# Reading the interface of a minibinder for a universal stress protein

The target is a universal stress protein from Trebonia sp., possibly a single domain of it: MSTDMPATGDVHLVVGYDGSPPATRALDAAVRLLHGRTGSIEVVYIAHLPAVDMLSADAIAGVEDSFDEVSRDLQAQVRDQLRGREDRWVFARGDGAVPDVLIATAARLRDTHPGDTVAIMVGSSSQAMHRVVGSVAVSLARHADVPIMIVP

The starting design is a 64-residue minibinder: MEKIRELNFYFITPKGMRRKRVRFKEKDITEESFDRIVEKFSERFGVIELVISSSDDFDEELVL

This is the structural model for those sequences.
């Protein structure tokens, strides 16, 4: 089959996801953007560990168990939202600061898919109703080497 | 210390895409400065999507 080679390069979209309505809208936009294209969606849930020095092993284990439960719930939500497209997306958990995780994910995809397009997608904050660009988007703009798509 | 970062703001509107290229000192890349740029530009044209990129090579076909 002469059509198995990508001729124009694939599109890989990194979507920050926390189950919120803005994240759900960003995921919908990613699906729309890939319609008629080849590529992938990597949905990333970022588990933010406390910065406070917690020496108790029990407290740390409890935080990790909570993250595992949230991750499973979010993955199920994504699976429901993307039903019928299981070959186009993966779900991953990252640990640390949200912009750092998203930038590292995009860098990995760019390195493993030379010639393809990589972009980061985040939903806009609805907290202030007047703010389109939140702190995550600003931090991405400071440090990312790929386009940042902000989905209202 | 005075590192300069050039950012392209691509405003996707019903009338098409509009680009605003802005040079920042790194310390001036803040929520407030971005909100001023976005609000100023968006008041006139109704923005559907916003793309921010440090590269001139953004593929406009991704949003059209």

At the outset, the binder's third strand pairs with a target strand at I148 and I150. Its first helix lies against the target's R131–G134 loop and the helix that follows, where a binder loop also meets target R142.

Every structure and binding outcome here is a computed prediction, not an experimental measurement. Each variant is compared with its parent, the best design up to that point.

## Variant 1

Problem: Binder L50, in the third strand, packs against target I150 and shares backbone hydrogen bonds with it. What does L to S at position 50 do?

Solution: The variant ranks worse. Serine only grazes target I150, V151 and P152. New contacts from the binder's helix apparently cannot make up for the lost packing and strand pairing.

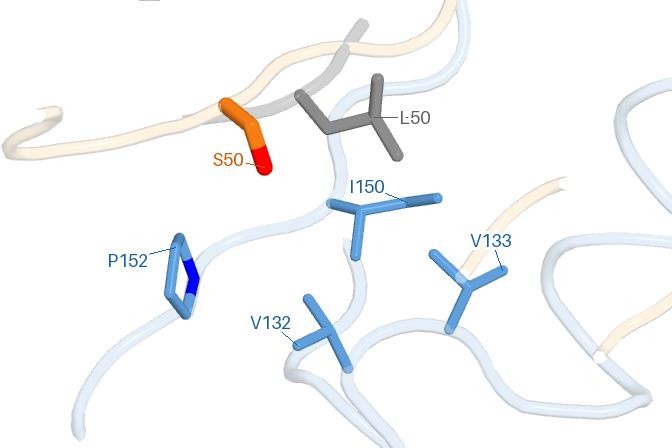
L to S at position 50 near target V132, V133, I150 and P152, with the old side chain gray, the new one orange and target residues blue. Here and below, any dashes link polar atoms that lie close in one sampled model; only those that persist from model to model count as bonds in the text.

## Variant 2

Problem: Binder V63, near the C-terminus, brushes target M149. How does V to D at position 63 fare?

Solution: The mutation is computed to be unfavorable. Aspartate makes no lasting contact. A charge may suit this greasy neighborhood poorly, though so faint an original contact explains little.

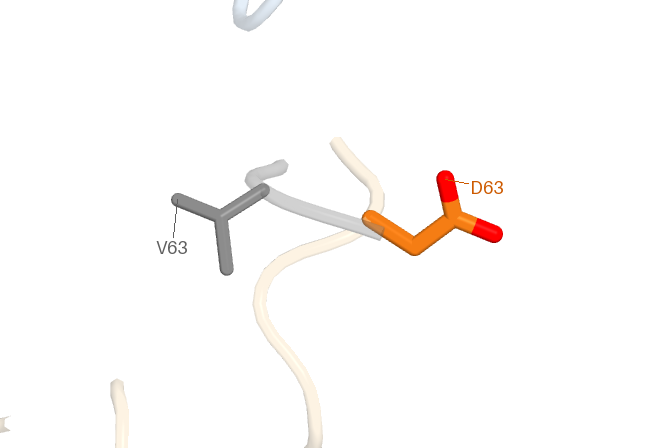
V to D at position 63, with the old binder overlaid on the new pose and no target residue close enough to draw.

## Variant 3

Problem: Binder I52 pairs its backbone with target I148 and packs against I150. What follows from I to T at position 52?

Solution: Binding is predicted to weaken. The pose shifts, threonine rests on target M149, and the binder's helix loses packing on target R131 and V132. Threonine keeps isoleucine's branching but is smaller and more polar, probably a poorer match for this hydrophobic strand.

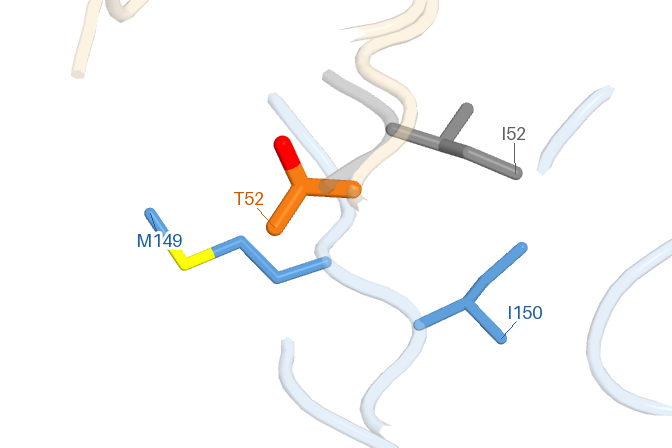
I to T at position 52 beside target M149 and I150, with the old binder overlaid on the new pose.

## Variant 4

Problem: Binder E26, in a loop, hydrogen-bonds through its backbone to target R142. Does E to D at position 26 matter?

Solution: The variant ranks about level with the parent, which stays. Aspartate keeps the hydrogen bond and adds a salt bridge to R142, while binder E31 loses its bridge to target R131. The two changes may cancel.

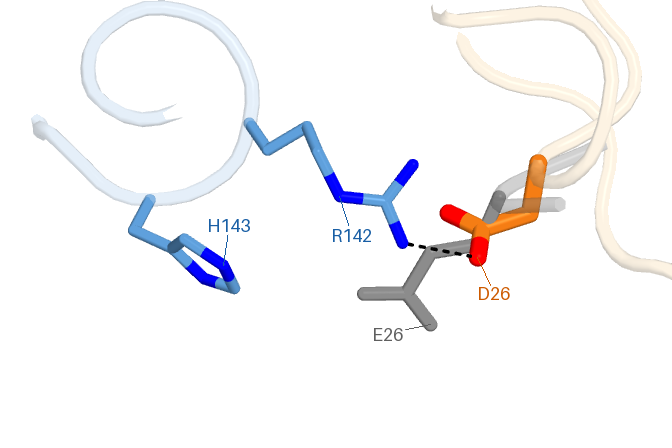
E to D at position 26 beside target R142 and H143.

## Variant 5

Problem: Binder I52 still bonds to the backbone of target I148 and leans on I150. What about I to P at position 52?

Solution: This variant ranks far worse, and no reliable pose emerges. Proline has no backbone NH to donate and distorts strands, so it probably disrupts the pairing.

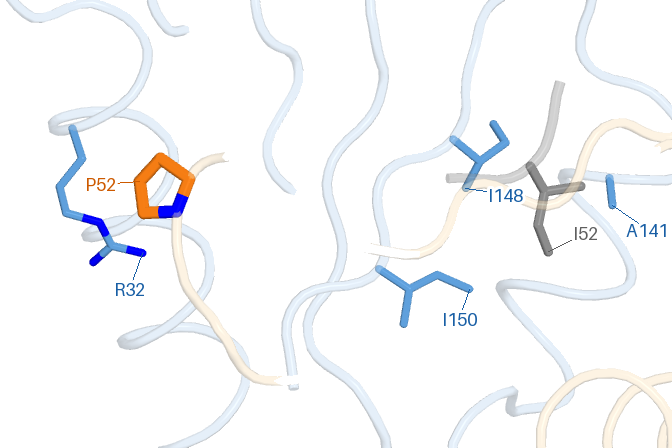
I to P at position 52, overlaid on the parent's pose, with target R32, A141, I148 and I150.

## Variant 6

Problem: With the same isoleucine against target I148 and I150, what is the effect of I to W at position 52?

Solution: It is computed to be unfavorable, and the binder's placement is uncertain. Tryptophan is hydrophobic but may be too bulky. Together, the substitutions here suggest a need for a moderately sized nonpolar residue that suits a strand.

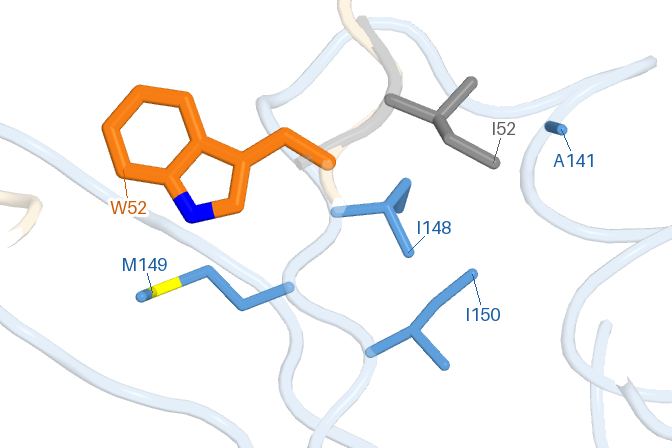
I to W at position 52 near target A141, I148, M149 and I150.

## Variant 7

Problem: Binder V51 only skims target P147, I148 and M149. What happens with V to G at position 51?

Solution: The variant is predicted to bind more weakly and has no well-defined pose. Valine favors an extended backbone whereas glycine is flexible, so V51 may be holding the pairing strand in shape.

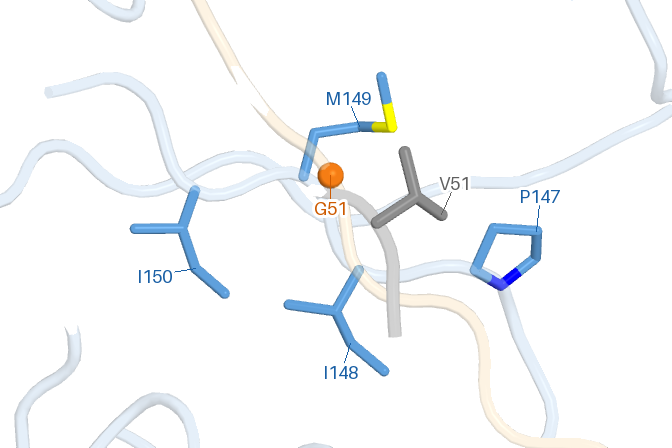
V to G at position 51 alongside target P147 to I150.

## Variant 8

Problem: Binder I29, in the loop before the first helix, packs on target R142 and hydrogen-bonds to it through the backbone. How does I to L at position 29 compare?

Solution: It ranks better and becomes the parent. Leucine packs on both A141 and R142 of the target, without the hydrogen bond. As the pose shifts, binder F34 trades target V133 for I150, binder S42 and D59 hydrogen-bond to target M129 and T117 respectively, and binder E31 loses its salt bridge. Leucine's different branching may let the whole binder settle more comfortably.

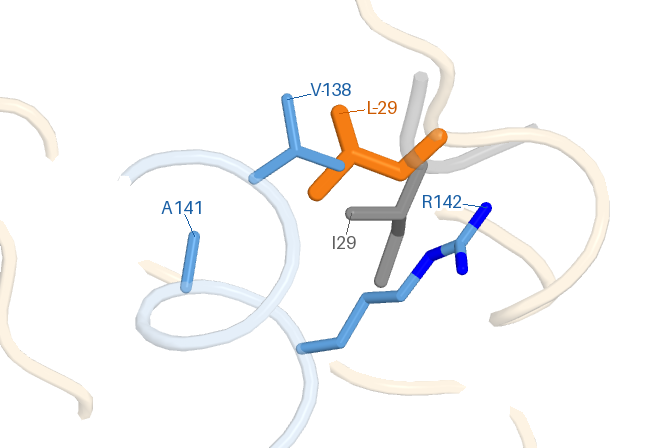
I to L at position 29 against target V138, A141 and R142.

## Variant 9

Problem: Binder S53, in the third strand, rests on target P147. What comes of S to V at position 53?

Solution: Tighter binding is predicted, and the mutation is kept. The pose moves again, and V53 pairs its backbone with target I148, the role I52 had at the start. Binder E26 gains a salt bridge to target R142, and binder F34 returns from I150 to V133. Valine's preference for strands probably supports this new register, or alignment, of the two strands.

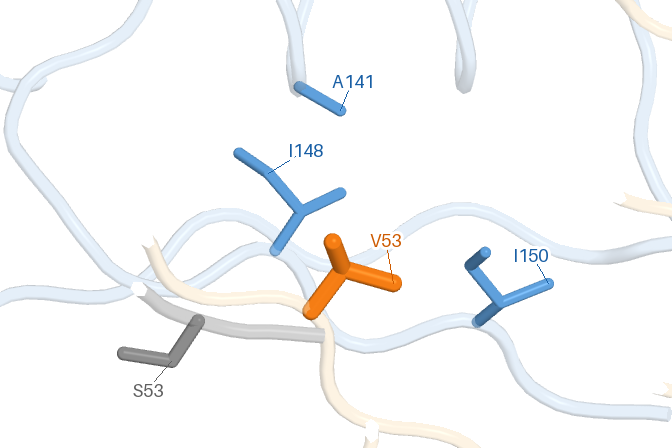
S to V at position 53 near target A141, I148 and I150, with the old binder overlaid on the new pose.

## Variant 10

Problem: Binder E26 now holds target R142 by both a salt bridge and a backbone hydrogen bond. What does E to Y at position 26 do?

Solution: The variant ranks worse. Tyrosine hydrogen-bonds to R142 but cannot form a salt bridge, and binder R5 loses its hold on that arginine. Since aspartate was tolerated earlier, negative charge is probably what counts.

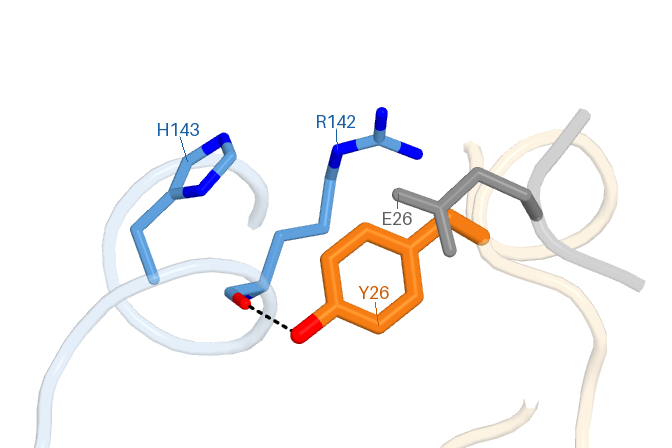
E to Y at position 26 next to target R142 and H143.

## Variant 11

Problem: In the current parent, binder I52 packs on target M149. How does I to T at position 52 fare in this setting?

Solution: Again the mutation is computed to be unfavorable. Threonine still meets M149, but binder F34 leaves target A141 for I150, and binder L62 loses a hydrogen bond to target R37. Position 52 seems to prefer isoleucine's nonpolar surface in either register.

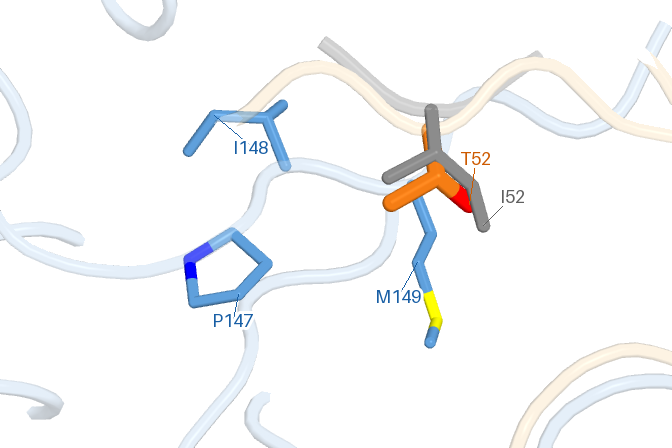
I to T at position 52 beside target P147, I148 and M149.

## Variant 12

Problem: Binder E49, in the third strand, lightly touches target P152. What follows from E to V at position 49?

Solution: Predicted binding is weaker. Valine merely grazes target M149, I150 and P152. Binder L50 takes over from V51 in pairing with I150 and loses its packing on M149 and V151, suggesting a costly slip toward the original register.

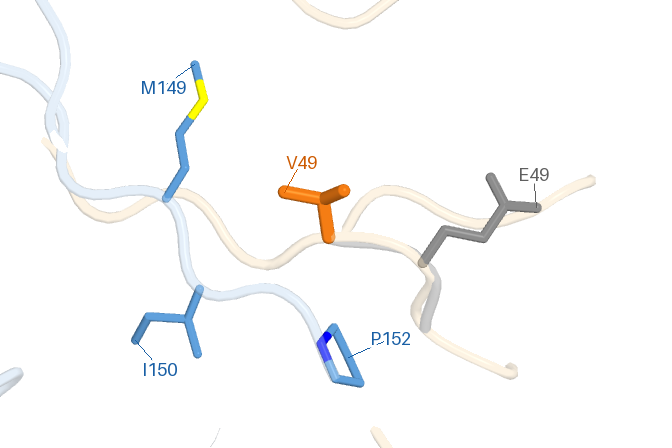
E to V at position 49 near target M149, I150 and P152.

## Variant 13

Problem: Binder D35, in the first helix, forms a salt bridge with target R131, packs on R131 and V133, and hydrogen-bonds to the backbone of V132 and V133. What is the effect of D to N at position 35?

Solution: The mutation is computed to be favorable and is carried forward. Asparagine gives up the salt bridge, keeps the other contacts and adds packing on target H130. Binder V38 gains packing on target M129, and binder V51 on I150. A neutral amide can both donate and accept hydrogen bonds and is easier to bury than a charge, which may suit this loop.

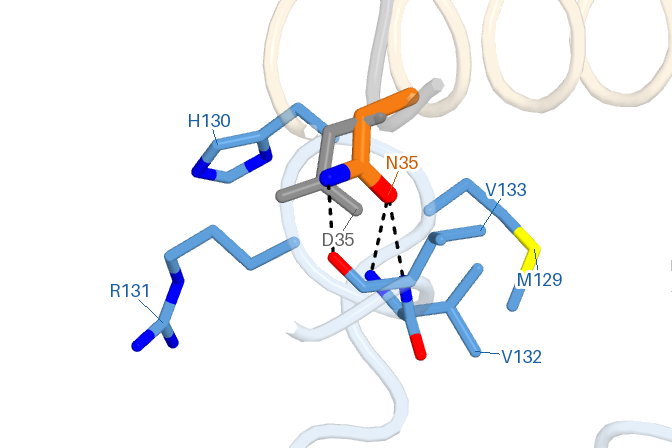
D to N at position 35 against the target loop from M129 to V133.

## Variant 14

Problem: Binder E31 packs on target G134, S135 and V138 and hydrogen-bonds to the S135 backbone. How does E to I at position 31 turn out?

Solution: It ranks worse. Isoleucine keeps the packing but loses the hydrogen bond, and binder V38, E39 and S42 lose contacts with target M129 or H130. Glutamate probably caps the start of the target helix, which a hydrocarbon side chain cannot do.

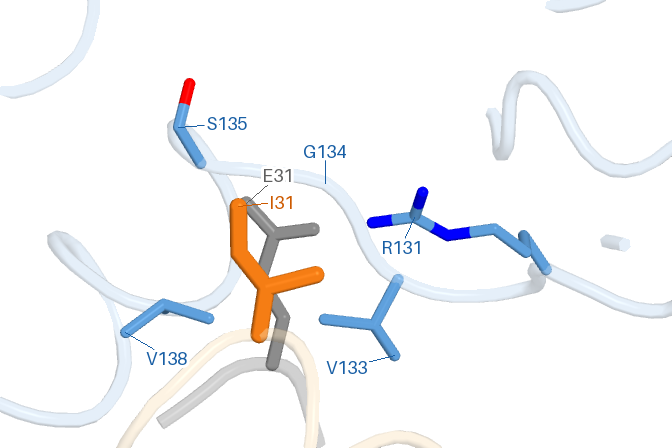
E to I at position 31 near target R131, V133, G134, S135 and V138.

## Variant 15

Problem: Binder E49 remains in faint contact with target P152. What does E to K at position 49 change?

Solution: Predicted binding is essentially unchanged, so the parent stands. Lysine grazes P152 as glutamate did. Given the valine result, the position seems to accept a long polar side chain of either charge.

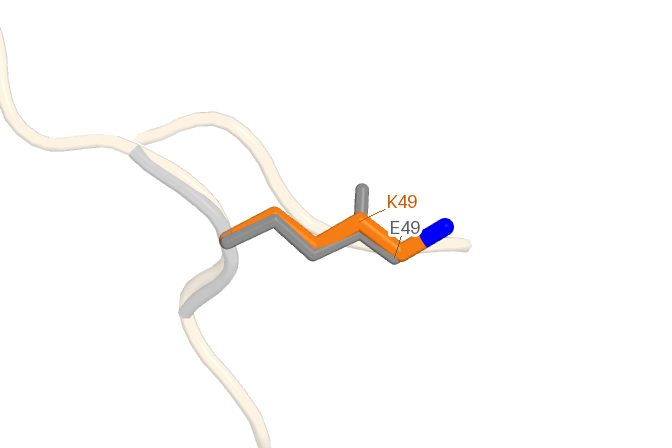
E to K at position 49, with no target residue close enough to draw.

## Variant 16

Problem: Binder K15 sits in a loop with no persistent target contact. What about K to E at position 15?

Solution: The mutation is computed to be roughly neutral and is not kept. Glutamate also stays clear of the target, which likely explains the indifference to charge.

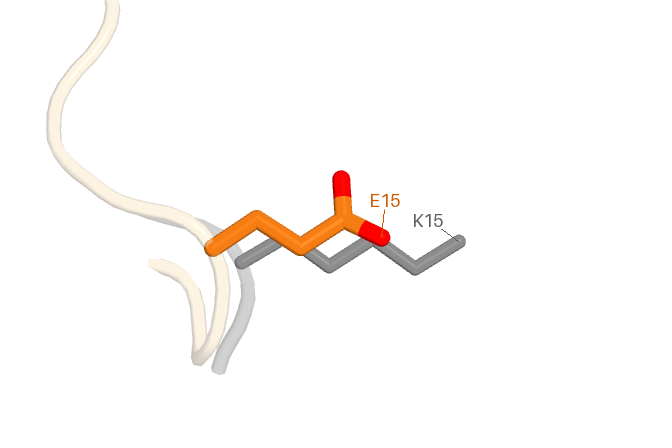
K to E at position 15, with no target residue near enough to show.

## Variant 17

Problem: Binder V51 now pairs its backbone with target I150 and packs against it. What comes of V to Y at position 51?

Solution: The variant is predicted to bind more weakly. Tyrosine keeps both contacts, packs on target P152 and hydrogen-bonds to R131, but binder N35, V38 and S42 lose packing on target H130 or M129. The ring may push the binder's helix off that loop. Valine appears to offer a rigidity glycine lacks without tyrosine's bulk.

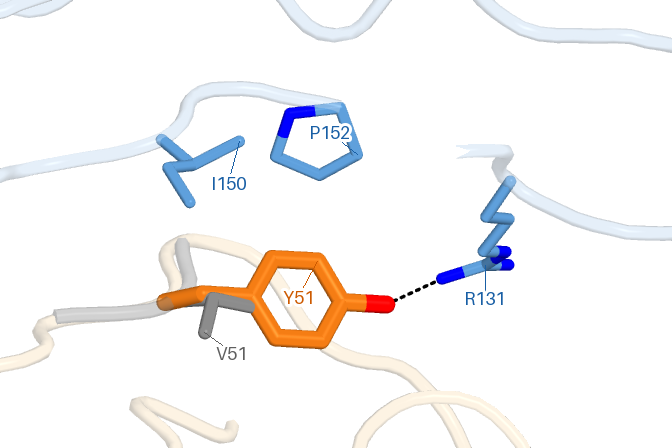
V to Y at position 51 among target R131, I150 and P152.

## What the target asks of a binder

The best design is variant 13: MEKIRELNFYFITPKGMRRKRVRFKEKDLTEESFNRIVEKFSERFGVIELVIVSSDDFDEELVL

It carries I to L at position 29, S to V at position 53 and D to N at position 35. It ranks far better than the start, and its interface is predicted with confidence.

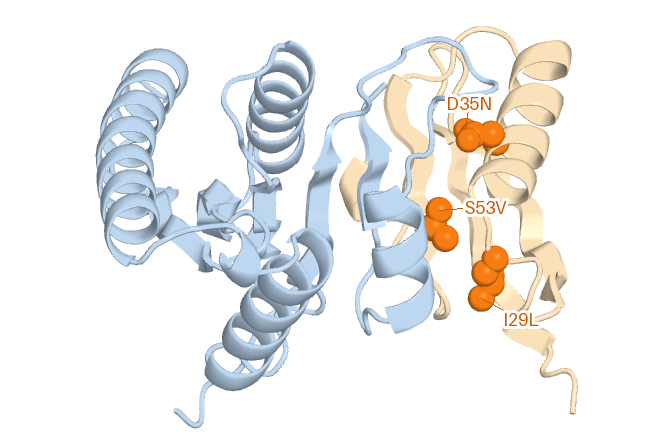
The final complex, with the target pale blue, the binder pale orange and side chains that differ from the start as orange spheres.

The predictions favor a binder strand of modest hydrophobic residues. V51 and V53 pair with target I150 and I148, while L50 and I52 pack on M149. Proline, glycine, small polar residues and large rings all fare worse where tried in this stretch.

At the target helix, the predictions favor leucine at binder position 29 and an acid at 26 for R142, plus glutamate at 31 to bond to the S135 backbone. Binder F34 covers target V133, V138 and A141, though it is never varied. Along the target's M129–V133 loop, neutral asparagine at binder position 35 is preferred to aspartate, even at the cost of a salt bridge.

Binder positions 15 and 49 tolerate either charge, but valine at 49 and aspartate at 63 are disfavored. Above all, the predictions favor avoiding mutations that unsettle the strand pairing or pull the binder's helix away from target M129 and H130, even when they add contacts of their own.